The target is a Sel1 repeat family protein from Verrucomicrobiota.

Target sequence: MNERIGELKIKAQNGDVHAQTYLGYIYEMGRGVNKHLRESSQWYLMAAKSGNRYAIEALEEIRRSSTGL

Starting antibody Fv, with heavy (HC) and light (LC) chains each numbered sequentially: VH: QVQLQQSGPRLVRPSQTLSLTCAISGDSITNPVVDWNWIRQSPSRGLEWLGYTFYLDRWKNDYAVSVKSRITVNPDTSRNQFTLQLNSVTPEDTALYYCARIDPPLKDWYWGQGTLVTVSS VL: QSALTQPASVSGSPGQSITISCTGTSSIIGNSRLVSWYQQHPDKAPKVLLYYASLHASGVSSRFSGSKSGNTASLTISGLQAEDQADYHCSSELSKGSYVFGGGTKLTVL

All structures and effects on binding are computational predictions rather than measurements.

## Variant 1: LC R33D

LC R33D reverses a charge in CDR-L1. The starting design, which serves as the first template, cannot be placed reliably on the target, so LC Arg33 has no assignable partners. Carrying this substitution, the binder is predicted to bind worse than the template. Its placement is also uncertain, leaving no contacts to explain the decline.

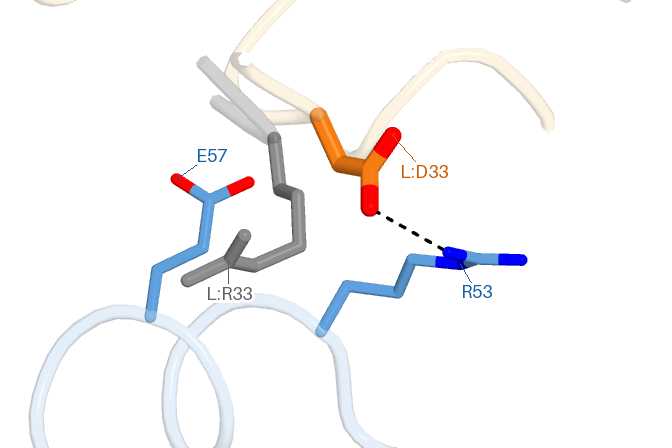
LC R33D near target Arg53 and Glu57, with the template laid onto the variant's pose, the old side chain in gray, the new one in orange and target residues in blue. Only one of the repeated predictions is pictured each time, with dashes for its possible hydrogen bonds; the text goes by what most predictions agree on, which may be fewer bonds.

## Variant 2: HC P104N + LC Y52D

HC P104N replaces a rigid CDR-H3 proline with a polar amide, and LC Y52D replaces a CDR-L2 aromatic ring with a short acid. Neither original residue has defined contacts. Per the model, the pair probably impairs recognition of the target, and it is not kept. No dependable binding mode emerges, and the two effects cannot be separated.

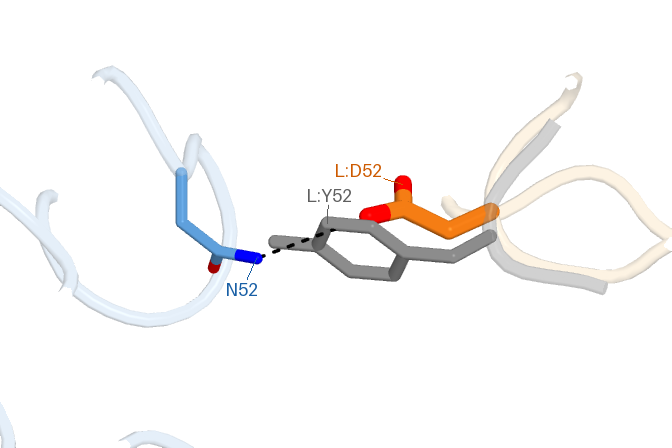
LC Y52D near target Asn52, with the template laid onto the variant's pose.

## Variant 3: LC R33K + LC Y52N

LC R33K preserves the positive charge in CDR-L1, while LC Y52N trades the CDR-L2 ring for a neutral amide. The partners of both original residues are unknown. On evaluation, this binder is expected to bind more weakly than the template. Its orientation remains unresolved. Both variants lacking LC Tyr52 fare worse, which may indicate a role for the ring, although each carries a second substitution.

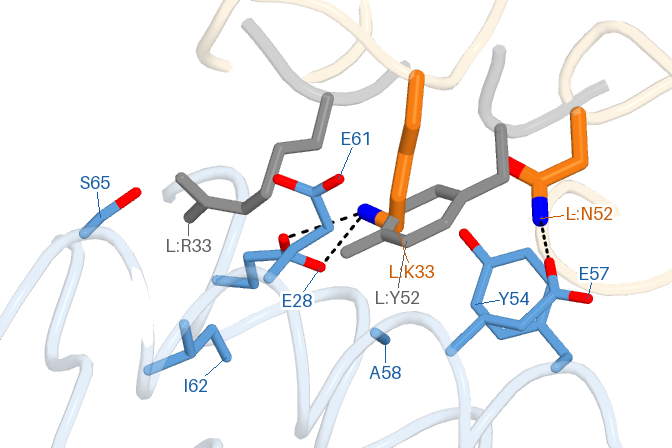
LC R33K + LC Y52N, with target residues including Tyr54, Glu57, Ala58 and Glu61.

## Variant 4: HC D103L

HC D103L exchanges a CDR-H3 aspartate, whose contacts are undefined, for a hydrophobic residue of similar shape. Following this substitution, the complex is predicted to be about equally stable, and the template stays as it is. HC Leu103 forms no persistent contact with the target, so its added nonpolar surface apparently goes unused.

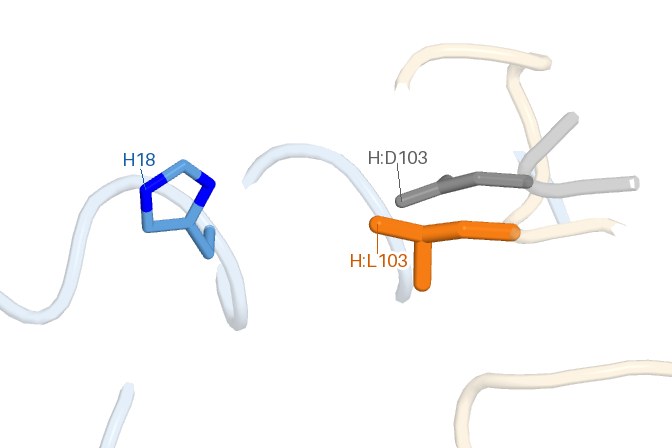
HC D103L shown with target His18.

## Variant 5: HC F54Y + LC L55N

HC F54Y adds a hydroxyl to a CDR-H2 ring, and LC L55N makes a CDR-L2 side chain polar. Neither position has assignable contacts in the template. When the pair is modeled, the complex is destabilized, and both substitutions are dropped. The variant's position on the target is too uncertain to support a structural explanation.

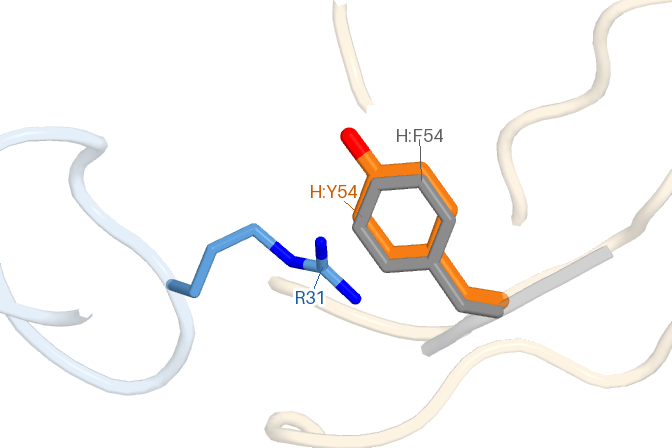
HC F54Y near target Arg31, with the template laid onto the variant's pose.

## Variant 6: HC V33R + LC K96S

HC V33R puts a long, positively charged side chain in place of a small CDR-H1 valine, while LC K96S removes a positive charge from CDR-L3. What the original residues touch is undetermined. With both substitutions, the binder is computed to bind worse than the template. It again lacks a reliable placement, so neither change can be singled out as the cause.

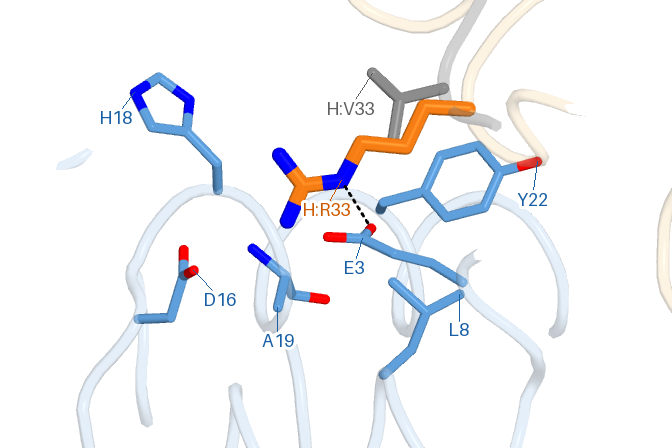
HC V33R, with target residues including Leu8, His18, Ala19 and Tyr22.

## Variant 7: HC P32E + LC E93L

HC P32E introduces an acid into CDR-H1, and LC E93L replaces an acid in CDR-L3 with leucine. The template offers no trustworthy contacts for either site. According to the model, this combination probably weakens recognition, and the starting design remains the template. The geometry of the new complex is unsettled and does not account for the result.

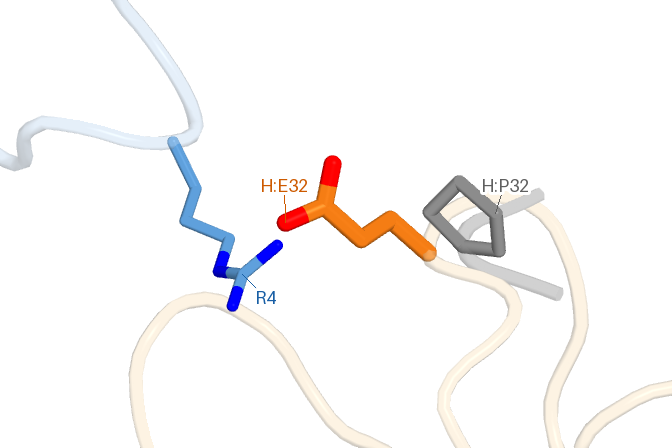
HC P32E shown with target Arg4.

## Variant 8: HC V33Y

HC V33Y replaces the CDR-H1 valine, which has no defined partners, with a large aromatic residue. Once evaluated, this binder is predicted to bind far more strongly than the template, and it becomes the new template.

The Fv now adopts a well-defined position, with HC Tyr33 lying against Leu8, His18, Ala19 and Tyr22 on the target's helices. These residues offer aliphatic surfaces and rings, which probably reward a large, uncharged side chain. Valine may be too short to span the patch. Arginine has the reach, but its charge may be unsuitable, although it was tested only alongside another substitution.

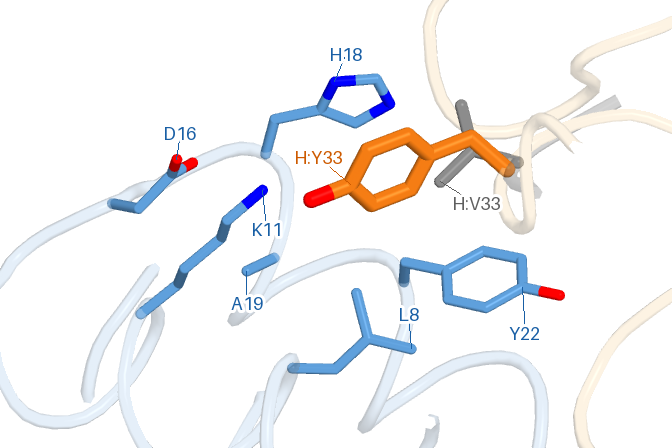
HC V33Y, with target residues including Leu8, His18, Ala19 and Tyr22.

## Variant 9: HC P32W

HC P32W places a bulky indole at the neighboring CDR-H1 position. In the template, HC Pro32 rests against target Arg4 and Leu8, and its backbone hydrogen-bonds to target Tyr22. After the substitution, the modeled complex is less stable, so proline is retained.

HC Trp32 keeps these interactions and also reaches target Glu7 and Lys11, but the backbone of HC Val34 loses its hydrogen bond to target Arg31. The added bulk, or the loss of proline's constraint, may shift the loop enough to outweigh the broader contact.

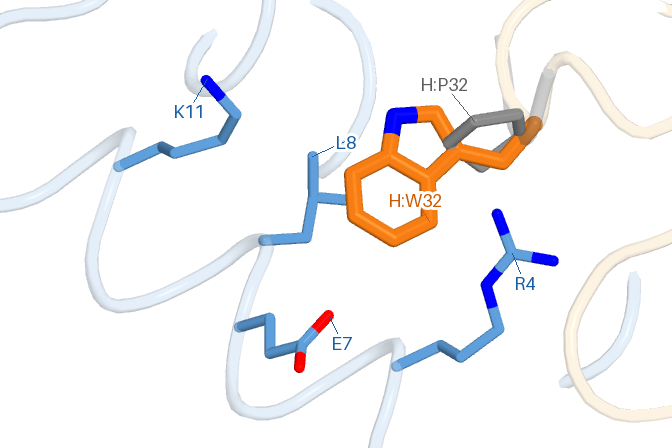
HC P32W shown with target Arg4, Glu7, Leu8 and Lys11.

## Variant 10: HC D103M

HC D103M replaces the CDR-H3 aspartate, which hydrogen-bonds to target His18 in this template, with a flexible nonpolar residue. Carrying it, the binder is expected to bind much like the template, and the substitution is not adopted.

HC Met103 only grazes target His18. Contacts between HC Leu106 and target His18, and between LC Leu55 and target Glu57, also disappear. Together with the neutral result for leucine, this suggests that the aspartate's hydrogen bond brings little net benefit.

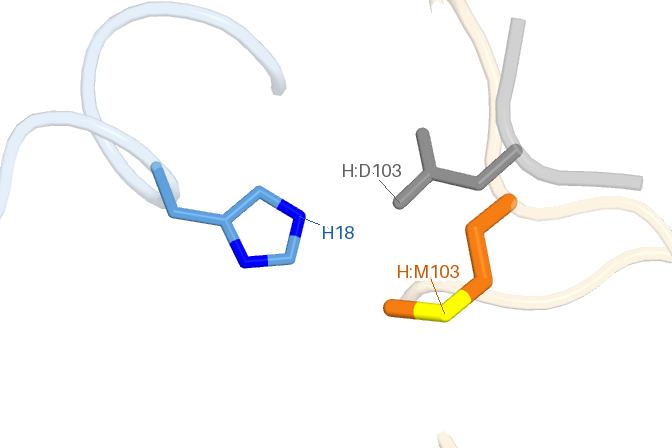
HC D103M shown with target His18.

## Variant 11: HC F54M

HC F54M removes a CDR-H2 ring that lies against Arg31 and Gly32 in a target loop. Modeling this substitution destabilizes the complex relative to the template, and phenylalanine stays.

HC Met54 makes only glancing contact with target Tyr22 and Arg31. Hydrogen bonds are lost from the HC Val34 backbone to target Arg31 and from HC Asp57 to target Asn2. A flat ring probably covers the arginine and the adjoining glycine better than a narrow, flexible chain can.

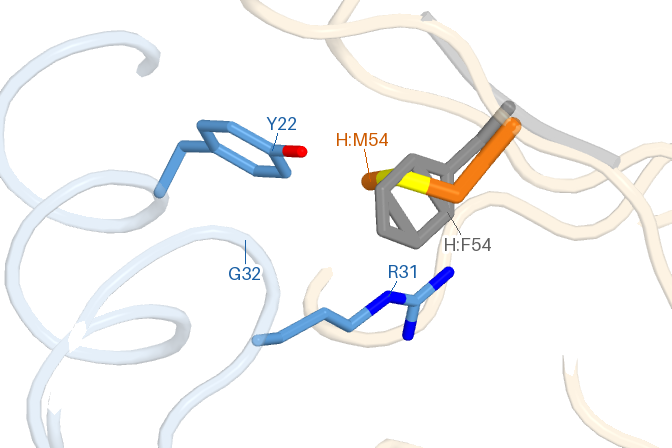
HC F54M shown with target Tyr22, Arg31 and Gly32.

## Variant 12: HC Y33P

HC Y33P substitutes proline for the CDR-H1 tyrosine that contacts target Leu8, His18, Ala19 and Tyr22. The model indicates that this probably impairs recognition severely, and the template is unchanged.

HC Pro33 reaches only target Tyr22. The backbone hydrogen bond from HC Val34 to target Arg31 is lost, as is the contact of LC Leu55 with target Glu57. Proline likely leaves most of the helical patch uncovered, and a second consecutive proline may also distort CDR-H1.

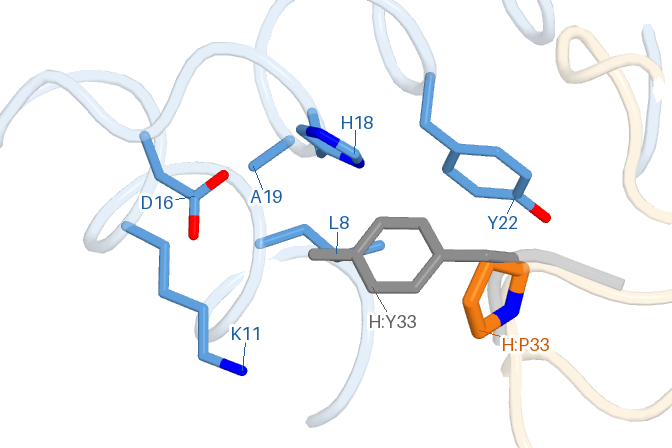
HC Y33P, with target residues including Leu8, His18, Ala19 and Tyr22.

## Variant 13: HC P105V

HC P105V changes a CDR-H3 proline that sits against target Thr21, Tyr25 and Tyr54 into a branched hydrophobic residue. The resulting binder is computed to bind far more strongly than the template and takes its place, carrying HC V33Y + P105V.

HC Val105 retains those partners and adds target Tyr22. Valine may fit this tyrosine-rich helical surface more closely, or free the loop from an unfavorable backbone constraint. The gain comes despite loss of the hydrogen bond between the HC Val34 backbone and target Arg31, so that bond alone is unlikely to explain the earlier declines.

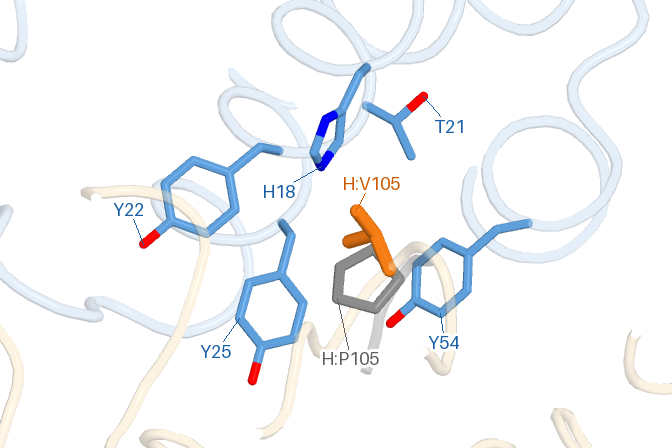
HC P105V shown with target His18, Thr21, Tyr22, Tyr25 and Tyr54.

## Variant 14: HC D57N + HC V105I

HC D57N neutralizes a CDR-H2 aspartate that touches target Asn2 and Ile5 and hydrogen-bonds to the latter's backbone. HC V105I adds one carbon to the valine contacting target Thr21, Tyr22, Tyr25 and Tyr54. Following these substitutions, the complex is predicted to be much less stable, and neither is carried forward.

HC Asn57 keeps the same packing but hydrogen-bonds to the backbone of target Gly32 instead, while HC Ile105 additionally reaches target His18. LC Arg33 gains contact with target Ala58, and LC Leu55 loses target Glu57. Isoleucine may overfill a snug site, or the aspartate's charge and hydrogen bond may matter. The paired change cannot distinguish these explanations.

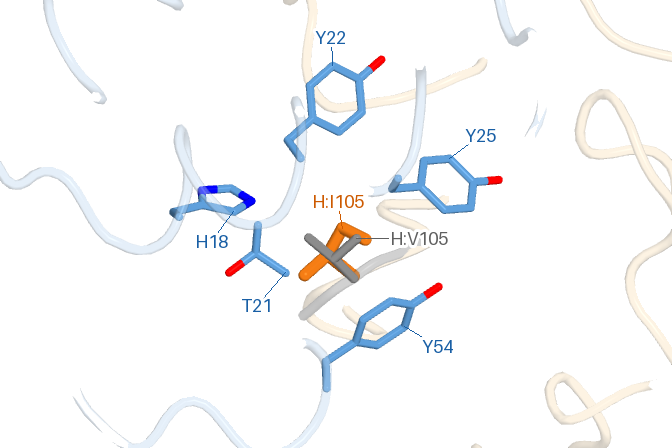
HC V105I shown with target His18, Thr21, Tyr22, Tyr25 and Tyr54.

## Variant 15: HC P32E + LC L34W

HC P32E replaces the proline that here touches target Leu8 and hydrogen-bonds through its backbone to target Tyr22. LC L34W enlarges a CDR-L1 leucine that only brushes target Met29 and Tyr54. When both are modeled, the stability of the complex is essentially unaffected, and the template is kept.

HC Glu32 preserves the proline's interactions and forms a salt bridge with target Arg4, while LC Trp34 settles against target Met29. New hydrogen bonds join HC Asp57 to the backbone of target Glu3 and LC Asn31 to target Glu61, and HC Leu56 moves from target Gly32 to Ile26. However, HC Val105 loses target Tyr22 and LC Tyr51 loses target Tyr54, which plausibly cancels the gains.

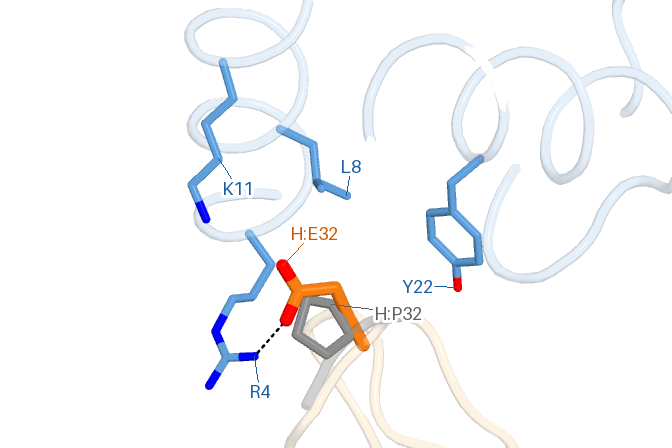
HC P32E shown with target Arg4, Leu8, Lys11 and Tyr22.

## Variant 16: HC D35S + HC K107H

HC D35S removes a CDR-H1 carboxylate that lies against target Arg31 and forms a salt bridge with it. HC K107H replaces a CDR-H3 lysine that contacts target Tyr54. Carrying this pair, the binder is predicted to bind better than the template, and both substitutions join the template.

HC Ser35 scarcely reaches target Arg31, HC His107 maintains the contact with target Tyr54, and HC Pro104 gains one with target Tyr22. An imidazole may suit the tyrosine ring better than lysine does, or the smaller serine may let the loops settle closer. Neither substitution can be credited alone, but the salt bridge appears dispensable in this combination.

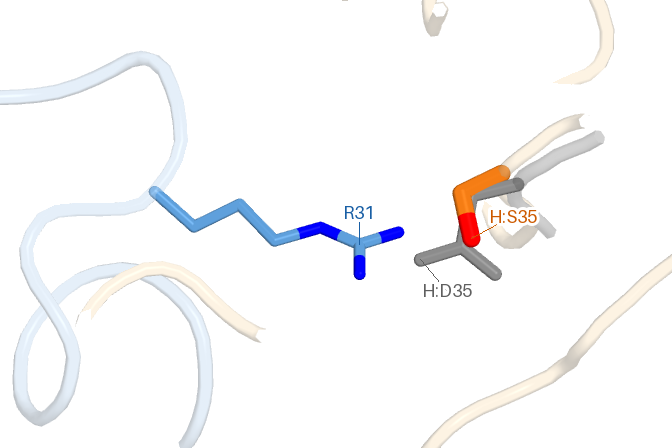
HC D35S shown with target Arg31.

## Variant 17: HC Y33M + HC F54Y

HC Y33M replaces the tyrosine covering target Leu8, His18, Ala19 and Tyr22, and HC F54Y adds a hydroxyl to the ring beside target Arg31 and Gly32. Per the model, the pair probably leaves recognition about as it was, and the template is not replaced.

HC Met33 touches the same residues as tyrosine, suggesting that reach and nonpolar surface matter more there than aromaticity. HC Tyr54 stays against target Arg31 and hydrogen-bonds to the backbone of target Gly32. Both changes seem tolerated, although opposing effects cannot be excluded.

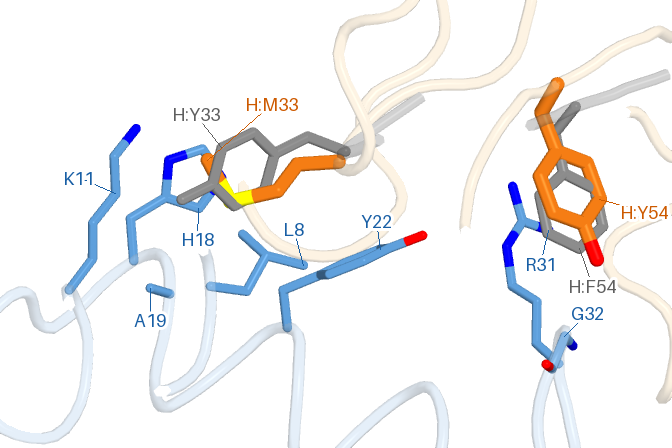
HC Y33M + HC F54Y, with target residues including Leu8, His18, Ala19, Tyr22, Arg31 and Gly32.

## Variant 18: HC L56W + LC L94T

HC L56W enlarges a CDR-H2 leucine that contacts target Ile5 and Gly32. LC L94T puts a small polar residue at a CDR-L3 position that only skims target Met29. On evaluation, this binder is expected to bind about as strongly as the template, which is retained.

HC Trp56 spreads over target Ile5, Leu8, Tyr22 and Ile26, LC Thr94 has no lasting target contact, and LC Leu55 gains target Tyr54. The contacts do not explain why the wider coverage brings no clear benefit.

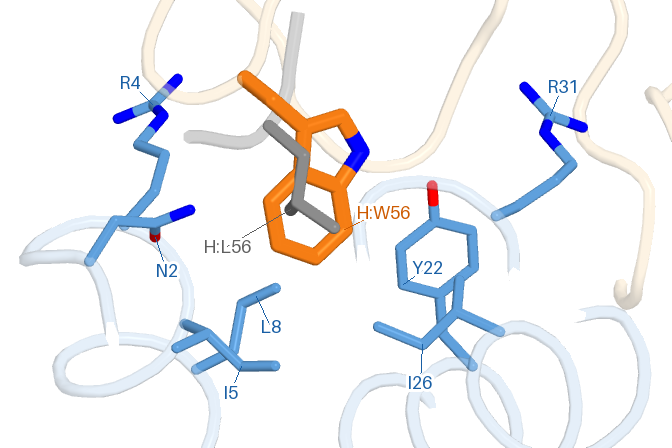
HC L56W, with target residues including Ile5, Leu8, Tyr22 and Ile26.

## Overall best design

Variant 16 is the best of the series and is predicted to bind far better than the starting design. It carries HC V33Y + D35S + P105V + K107H with an unchanged LC, and its interface is modeled with confidence.

Final sequence: VH: QVQLQQSGPRLVRPSQTLSLTCAISGDSITNPYVSWNWIRQSPSRGLEWLGYTFYLDRWKNDYAVSVKSRITVNPDTSRNQFTLQLNSVTPEDTALYYCARIDPVLHDWYWGQGTLVTVSS VL: QSALTQPASVSGSPGQSITISCTGTSSIIGNSRLVSWYQQHPDKAPKVLLYYASLHASGVSSRFSGSKSGNTASLTISGLQAEDQADYHCSSELSKGSYVFGGGTKLTVL

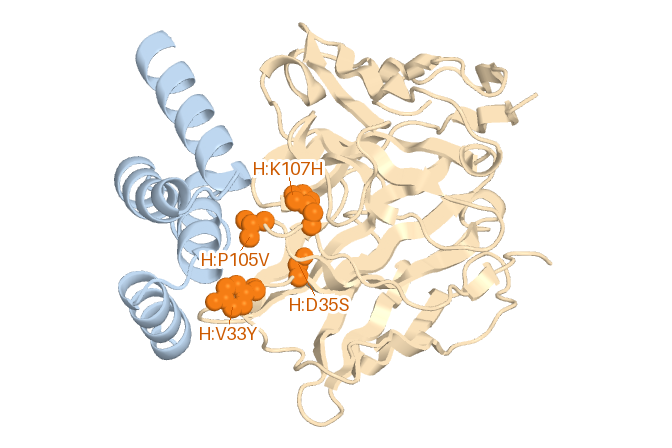
The whole final complex, with the target in pale blue, the binder in pale orange and side chains that differ from the start as orange spheres.

## What the predictions favor

The predictions favor well-fitted, largely nonpolar contact with the target's helices, especially around target Tyr22. Two positions give large gains in isolation. HC position 33 calls for a large, uncharged side chain spanning target Leu8, His18, Ala19 and Tyr22, such as tyrosine or apparently methionine. HC position 105 favors valine against target Thr21, Tyr22, Tyr25 and Tyr54. An aromatic ring is preferred at HC position 54, beside target Arg31, and HC Ser35 and His107 are favored as a pair. HC position 103 is comparatively permissive.

The LC completes the modeled interface. LC Tyr52 lies against target Tyr54, Glu57 and Ala58, LC Leu55 against target Arg53 and Glu57, and LC Arg33 against target Glu61, while LC Glu93 hydrogen-bonds to target Tyr25. Keeping these residues is favored more tentatively, since they were altered only in poorly placed designs and mostly in pairs.

The predictions disfavor valine or proline at HC position 33, tryptophan at HC position 32, methionine at HC position 54, aspartate at LC position 33, and the combination HC D57N + V105I. Added bulk or an extra salt bridge does not reliably improve computed binding, and side chains sized to their patch of the target appear to fare best.